# Mutating a nanobody against an antirepressor C-terminal domain

The target is an antirepressor protein C-terminal domain-containing protein.

Target sequence: MIPEYITLAEAAKTLNLGPRKMIRTLKSRGILDNQRLPSWRYTKRGLFKVETKSFHHPVRGLQHSAKTLVSPAGLEFLRKEFAEQIDIQEAS

Starting nanobody, numbered sequentially along the chain: QVQLQESGGGLVQPGGSLRLSCIASGRTSSIKEMGWFRQVPGKERTFVSGIDWKYGDTYYVNSVKGRFTISRDRAKNTVYLQMNSLKPEDTAVYYCAAKVSFINKEYWGQGTQVTVSS

Backbone model:
């Protein structure tokens, strides 16, 4: 059985967080780099996965892209990382 | 491309210490992080420790925290793993690894054997 991975934006939506604010916070905490990619600190614990794709751009030739996906365990990690922000929104 | 060469493995008694070294060469300017993995025969390679190359933040699997210390010398493109209080369960082939920043690509060394036995 393969774990279901979701995007960072889908994870933010699930947690009722703004995706841009969540990603900015993760970058400032060093969880993601400037290209939104996670370090071994988080990928080797199974929290995030990097999906890479190759495609042919009609002008720039062969290109590669990388995208961060969130596992179910990663979603729980994010829930804990932002727990006070979520609670503050509901309390108001 | 990046080439990695490990050294420092060997045979040691329980409670002993070893220091592993790994020198990176080639296109090293794009290295994002370096680290160590280990593999016991018949099992998958597992993460041991890593270090962020720019900022020097370190990471450890729980079973080695307090016993192993990763460090780096950016001028020499070298990462070290100081392994103290070694246990028989630490016996494995230890691999140096590097991850580059642009395409999340990993490069691997040939491995060095660490054996902890009485």
């Amino acid at each position: 059985m393969i774990p279901e991975y979701i995007t960072l934006a889908e994870a933010a939506k699930t947690l009722n967080l703004g995706p841009r604010k969540m990603i900015r916070t993760l970058k400032s905490r060093g969880i993601l780099d400037n290209q939104r990619l996670p370090s071994w600190r988080y990928t080797k614990r199974g929290l995030f996965k990097v999906e890479t794709k190759s495609f042919h751009h009609p002008v720039r030739g062969l290109q590669h892209s990388a995208k961060t996906l969130v596992s179910p365990a990663g979603l729980e990690f994010l829930r804990k990382e932002f727990a006070e922000q979520i609670d503050i929104q509901e309390a108001s | 491309q990046v080439q990695l060469q490990e050294s420092g493995g060997g045979l040691v008694q329980p409670g002993g210490s070893l220091r592993l070294s790994c020198i990176a060469s080639g296109r090293t300017s794009s290295i994002k992080e370096m680290g160590w993995f280990r593999q016991v025969p018949g099992k998958e390679r597992t993460f041991v420790s890593g270090i962020d190359w720019k900022y020097g933040d370190t990471y450890y699997v729980n079973s080695v925290k307090g016993r192993f210390t990763i460090s780096r010398d950016r001028a020499k493109n070298t990462v070290y793993l100081q392994m103290n209080s070694l246990k028989p369960e630490d016996t494995a082939v230890y691999y140096c690894a590097a991850k580059v920043s642009f395409i999340n690509k990993e490069y691997w060394g040939q491995g060095t054997q660490v054996t902890v036995s009485s």

Nothing here has been tested at the bench, so all structures and effects on binding are computed predictions.

## CDR3 and CDR1

The starting binder is the baseline, and it has no reliable pose from which to read contacts. If its CDR3 mutation K99->F is introduced, binding is predicted to weaken. The pose stays uncertain, so contacts offer no explanation.

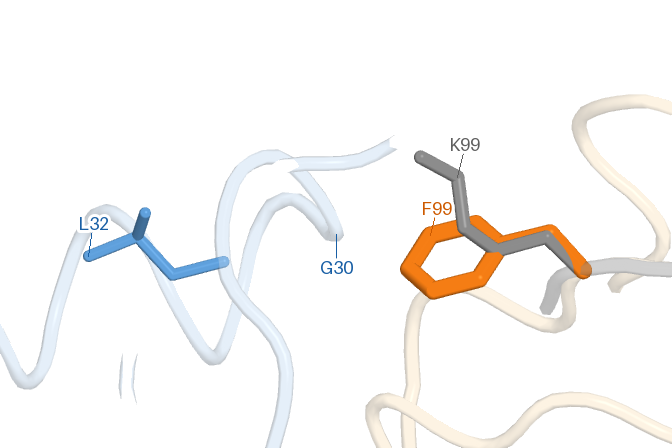
K99->F near target G30 and L32, with the old binder laid onto the new pose, the old side chain gray, the new one orange and target residues blue. These views use one predicted model apiece and draw its polar contacts as dashes; a bond that most other predictions lack is treated as absent in the text.

The next design combines G35->I in CDR1 with K99->T and I103->N in CDR3, again without known contacts. Together they impair predicted binding, and the binder still cannot be placed reliably.

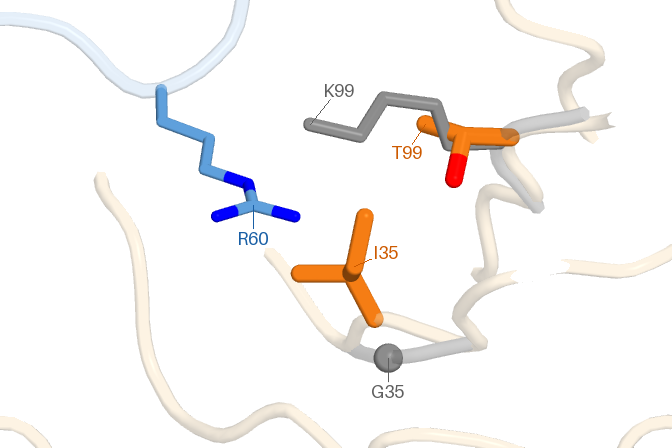
K99->T and G35->I with target R60, the old binder laid onto the new pose.

E33->W and G35->V in CDR1, plus E106->V in CDR3, remove acidic groups and add hydrophobic bulk. This binder is a weaker predicted hit than the baseline, with no dependable pose to show why.

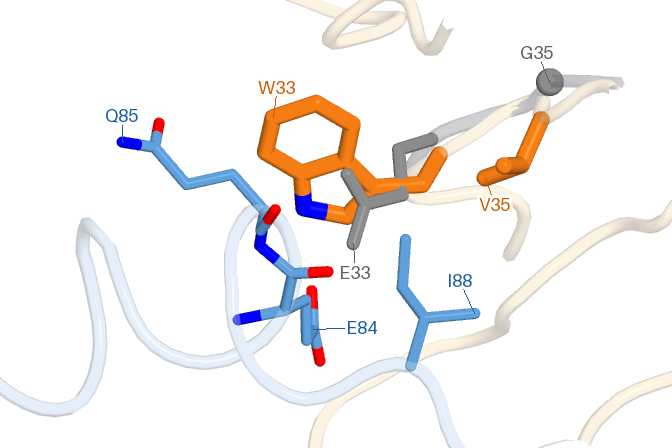
E33->W and G35->V with target E84, Q85 and I88, the old binder laid onto the new pose.

K99->L replaces the lysine, whose contacts are unknown, with a branched hydrophobic residue. If it is introduced, binding is expected to improve. A defined pose appears, with L99 against target W40. Leucine probably suits the indole better than charged lysine, and the phenylalanine result suggests that shape matters as well as hydrophobicity. This becomes the baseline.

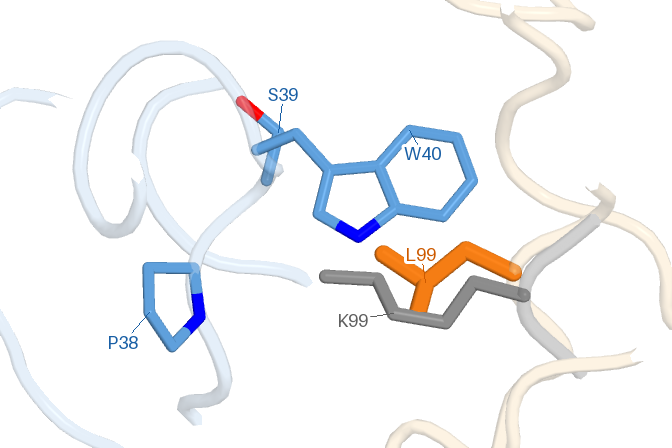
K99->L with target P38, S39 and W40.

## The middle of CDR3 and its neighbors

I103->S shrinks a binder side chain that rests against target H64, S65 and A66. The mutation impairs predicted binding and leaves the pose uncertain. In this baseline, serine probably cannot make up for the isoleucine's nonpolar contact.

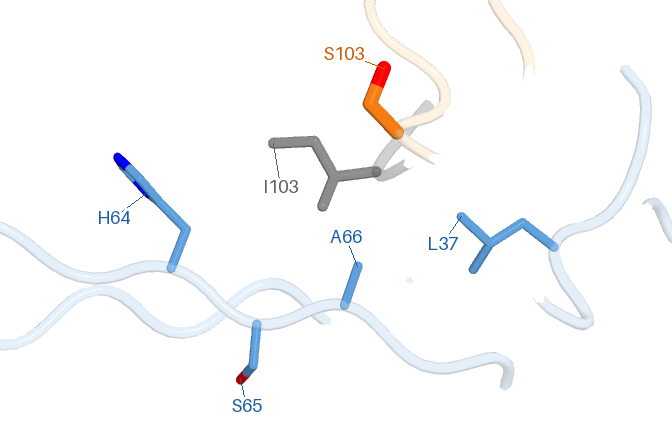
I103->S with target L37, H64, S65 and A66.

N104->G removes a side chain that lies against target L37 and V50, at a position that hydrogen-bonds to the target's P38 backbone. This binder is a much weaker predicted hit, without a settled pose. Lost contacts and a more flexible loop could both contribute in this version of CDR3.

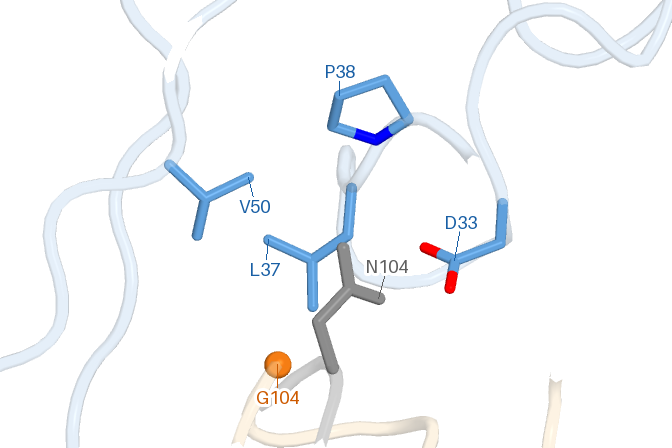
N104->G with target D33, L37, P38 and V50.

M34->W, A97->M and S101->Y all add bulk. Binder M34 grazes target W40, A97 sits against it, and S101 brushes target Q35. If all three are introduced, predicted binding drops sharply. The pose becomes unreliable, perhaps through crowding, though no single mutation can be blamed.

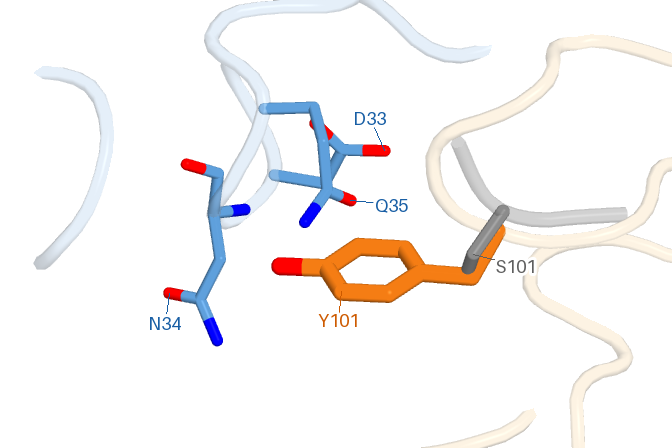
S101->Y with target D33, N34 and Q35, the variant laid onto the earlier pose.

A98->Y, F102->R and I103->S come next. Binder A98 just reaches target W40, F102 leans on Q35, and I103 covers H64 through A66. The combination impairs predicted binding and unsettles the pose. Since I103->S does that alone, we learn little about the other two.

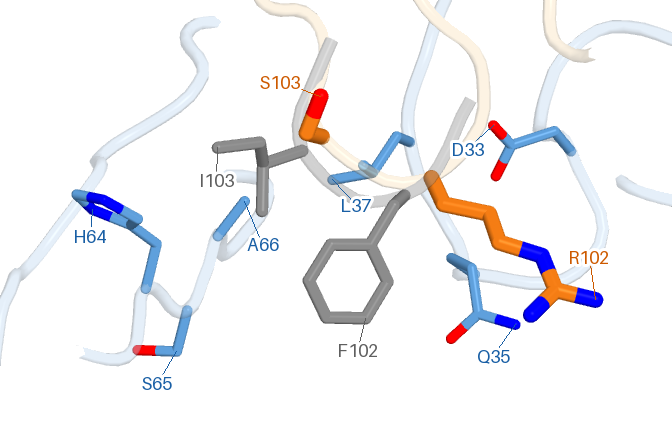
I103->S and F102->R with target Q35, L37 and H64 through A66.

F102->R, I103->S and N104->G rewrite the stretch contacting target Q35, H64 through A66, L37, P38 and V50. The binder is a weaker predicted hit, with an uncertain pose. The drop is smaller than for N104->G alone, so these effects do not simply add.

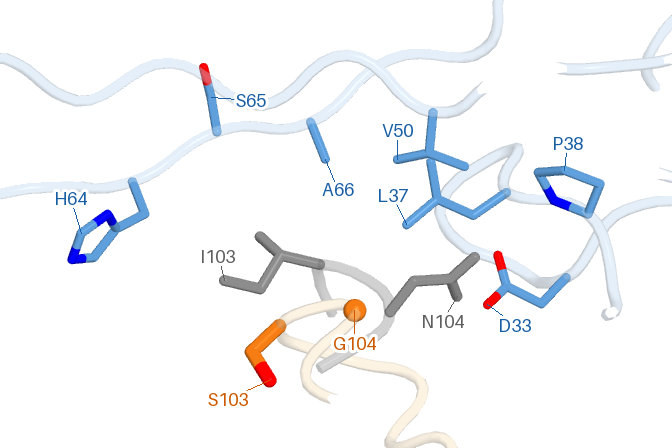
I103->S and N104->G with target L37, P38, V50 and H64, the variant laid onto the earlier pose.

A98->Y alone enlarges the alanine that lightly touches target W40. If it is introduced, binding is expected to weaken. No reliable pose remains, and the ring may be hard to accommodate with the rest of the loop unchanged.

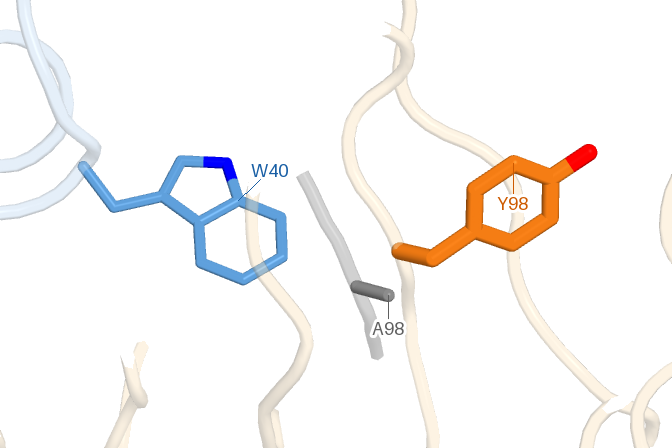
A98->Y with target W40.

E33->Q, A98->F and F102->M go in together. Binder E33 lies against target W40 and hydrogen-bonds to its backbone, A98 grazes W40, and F102 contacts Q35. They severely impair predicted binding, and the pose is lost. Disturbing the W40 site is plausible, but the effects cannot be separated.

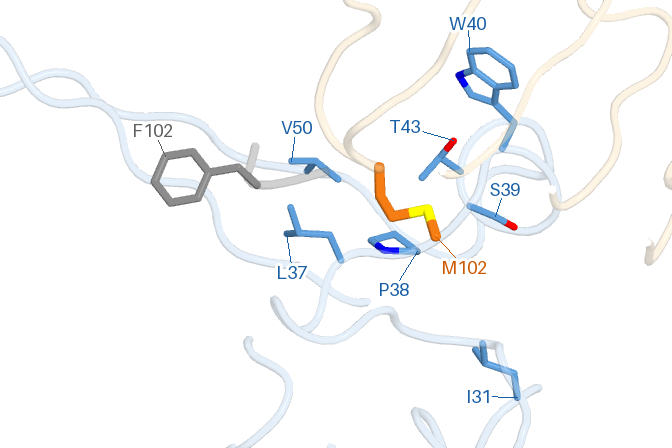
F102->M with target L37, P38, S39 and W40, the variant laid onto the earlier pose.

Now A98->Y and I103->S are joined by K105->L. Binder A98 skims target W40, I103 covers H64 through A66, and K105 has no lasting contact. This binder is a stronger predicted hit and becomes the baseline.

Y98 still only skims W40, while S103 makes a backbone hydrogen bond to target T52 and contacts H64. L105 settles against both T52 and H64. The other two mutations each hurt alone, so the leucine plausibly provides a new anchor that lets the loop sit differently, although it is never tried by itself.

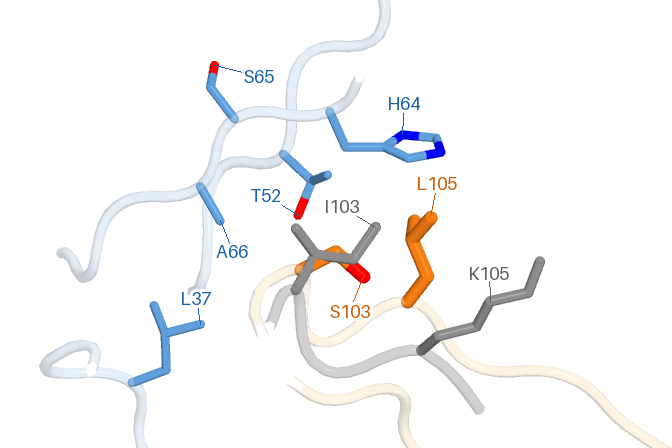
I103->S and K105->L with target L37, T52, H64, S65 and A66.

## CDR2 and the surrounding loops

D52->N and T58->A in CDR2 accompany N104->G. Binder D52 makes no consistent contact, T58 brushes target R41, and N104 contacts L37 and V50 and bonds to the P38 backbone. If these are introduced, predicted binding improves, and all three carry forward.

Binder N52 remains out of contact, A58 still brushes R41, and G104 only skims target V50 and T52. These contacts do not explain the gain. Glycine, so costly earlier, may be tolerable now that S103 and L105 hold the loop.

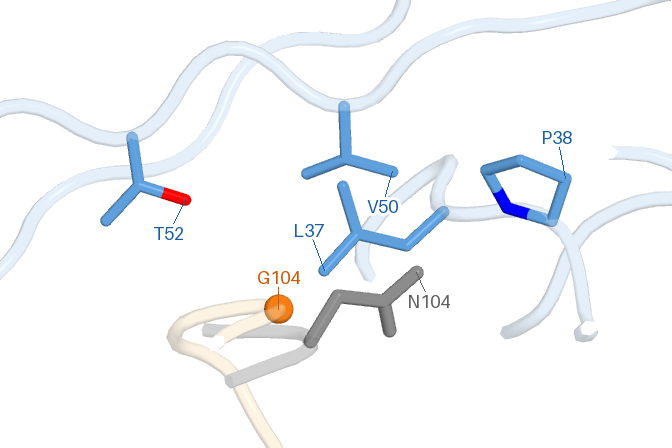
N104->G with target L37, P38, V50 and T52.

A58->L, L99->G and L105->D alter the binder's light touch on target R41, its leucine against W40 and its leucine against T52 and H64. They badly impair predicted binding, leaving no dependable pose. Removing one hydrophobic anchor and putting a charge in place of the other is the likely cause.

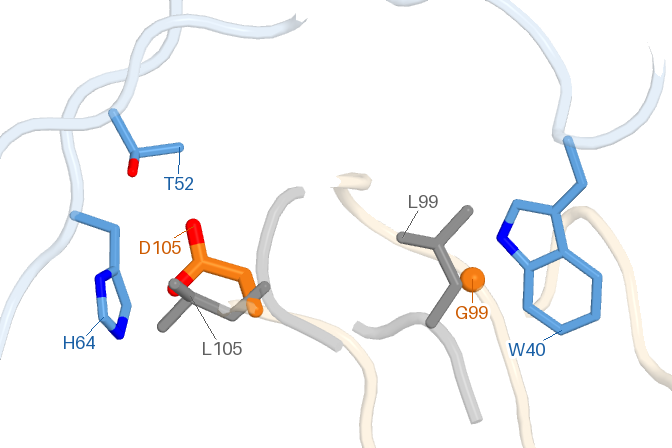
L105->D and L99->G with target W40, T52 and H64.

In the design with S30->I, A97->G and F102->R, the old serine has no regular contact, the alanine grazes target W40, and the phenylalanine rests on Q35. The binder is a far weaker predicted hit, with an uncertain pose. Glycine might loosen the base of CDR3, but that is a guess.

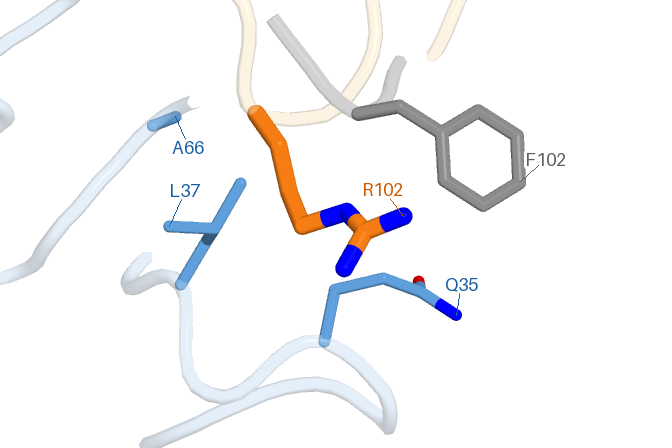
F102->R with target Q35, L37 and A66, the variant laid onto the earlier pose.

Y59->H, L99->F and L105->M are fairly conservative swaps. Binder Y59 lies against target W40 and R41, L99 against W40, and L105 against T52 and H64. If they are introduced, binding is expected to weaken greatly. The pose is no longer reliable, suggesting that at least one site needs a close fit.

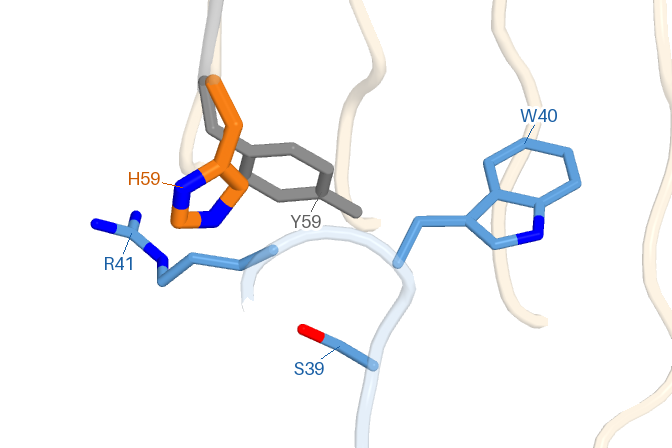
Y59->H with target S39, W40 and R41, the variant laid onto the earlier pose.

K32->Q, Y59->R and L99->F follow. Binder K32 forms a salt bridge with target D33 and hydrogen-bonds to the L37 and P38 backbone, while Y59 contacts W40 and R41, and L99 contacts W40. The set strongly impairs predicted binding and unsettles the pose. Glutamine cannot keep the salt bridge, and arginine may be repelled by target R41.

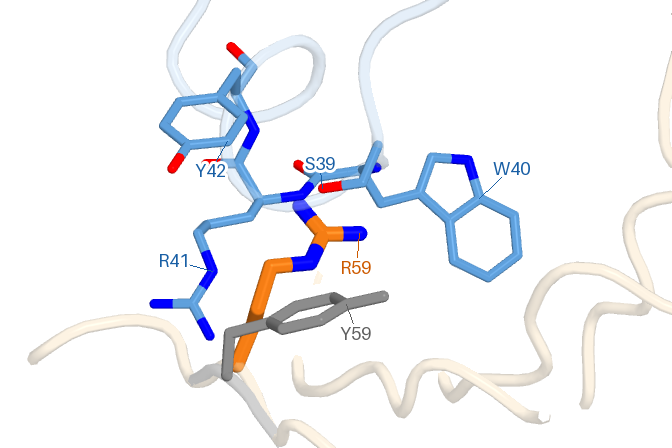
Y59->R with target S39, W40, R41 and Y42, the variant laid onto the earlier pose.

M34->R, Y59->N and G104->S replace a methionine grazing target W40, the tyrosine against W40 and R41, and a glycine skimming V50 and T52. This binder is a much weaker predicted hit and cannot be placed reliably. Every design replacing Y59 fares poorly, which suggests its ring matters, though each carries other mutations too.

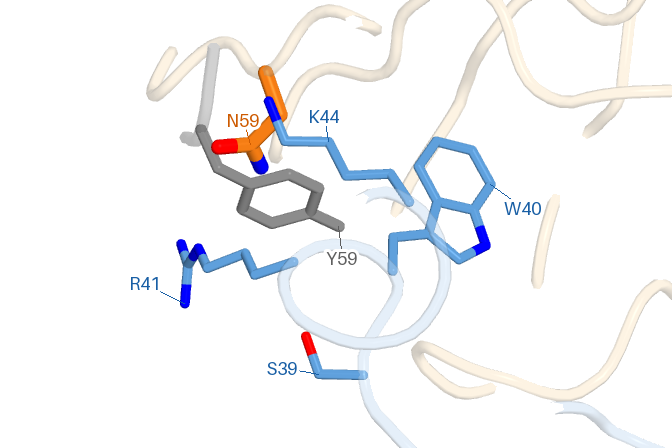
Y59->N with target S39, W40, R41 and K44.

Y55->L, V100->E and F102->R change two binder residues without persistent contacts and the phenylalanine against target Q35. If they are introduced, predicted binding improves, making this the baseline. L55 and E100 stay out of contact, R102 keeps the Q35 contact, and binder K32 loses its hydrogen bond to the target's P38 backbone. The contacts do not explain the improvement, and none of the three can take the credit alone.

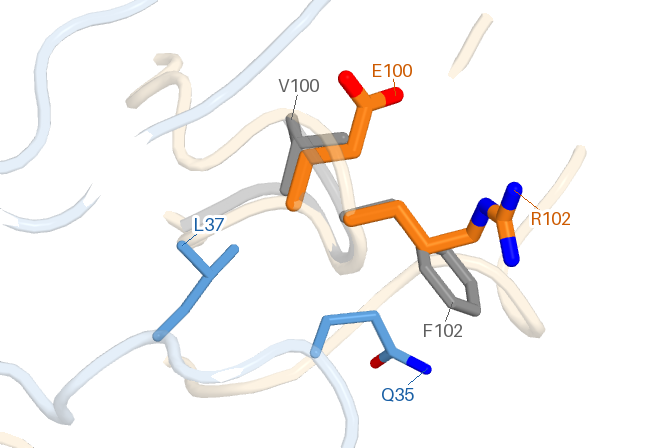
F102->R and V100->E with target Q35 and L37.

## The whole interface

That last design is the best overall, with a confidently modelled interface and far better predicted binding than the start. It carries D52->N, Y55->L, T58->A, A98->Y, K99->L, V100->E, F102->R, I103->S, K105->L and N104->G.

Final sequence: QVQLQESGGGLVQPGGSLRLSCIASGRTSSIKEMGWFRQVPGKERTFVSGINWKLGDAYYVNSVKGRFTISRDRAKNTVYLQMNSLKPEDTAVYYCAYLESRSGLEYWGQGTQVTVSS

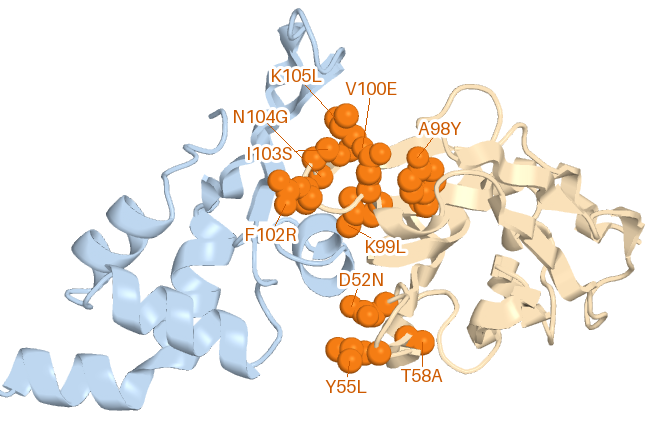
The final complex, with the target pale blue, the binder pale orange and side chains that differ from the start as orange spheres.

The predictions favor a binder that surrounds target W40 with aliphatic and aromatic side chains. Binder L99 and Y59 do this, along with framework F37 and F47, which also contact target K44. Binder E33 lies against target S39 and W40 and hydrogen-bonds to the W40 backbone, and binder E106 also contacts and hydrogen-bonds to W40. Leucine at 99 has the clearest support, since it helps as a single mutation.

Around that center, the modelled charges are complementary: binder K32 pairs with target D33, binder D57 with target R41, and binder E106 with target K44. At the patch formed by target T52 and H64, the predictions favor leucine at binder position 105 beside a small S103 that makes a backbone hydrogen bond. Position 102 can meet target Q35 with either phenylalanine or arginine.

The predictions argue against phenylalanine at binder position 99 and, less directly, against replacing Y59, neutralizing K32 or E33, or putting a charge at 105. Avoid treating CDR3 positions as independent: Y98, S103 and G104 each weaken predicted binding alone, yet all belong to the best design, where L105 accompanies them.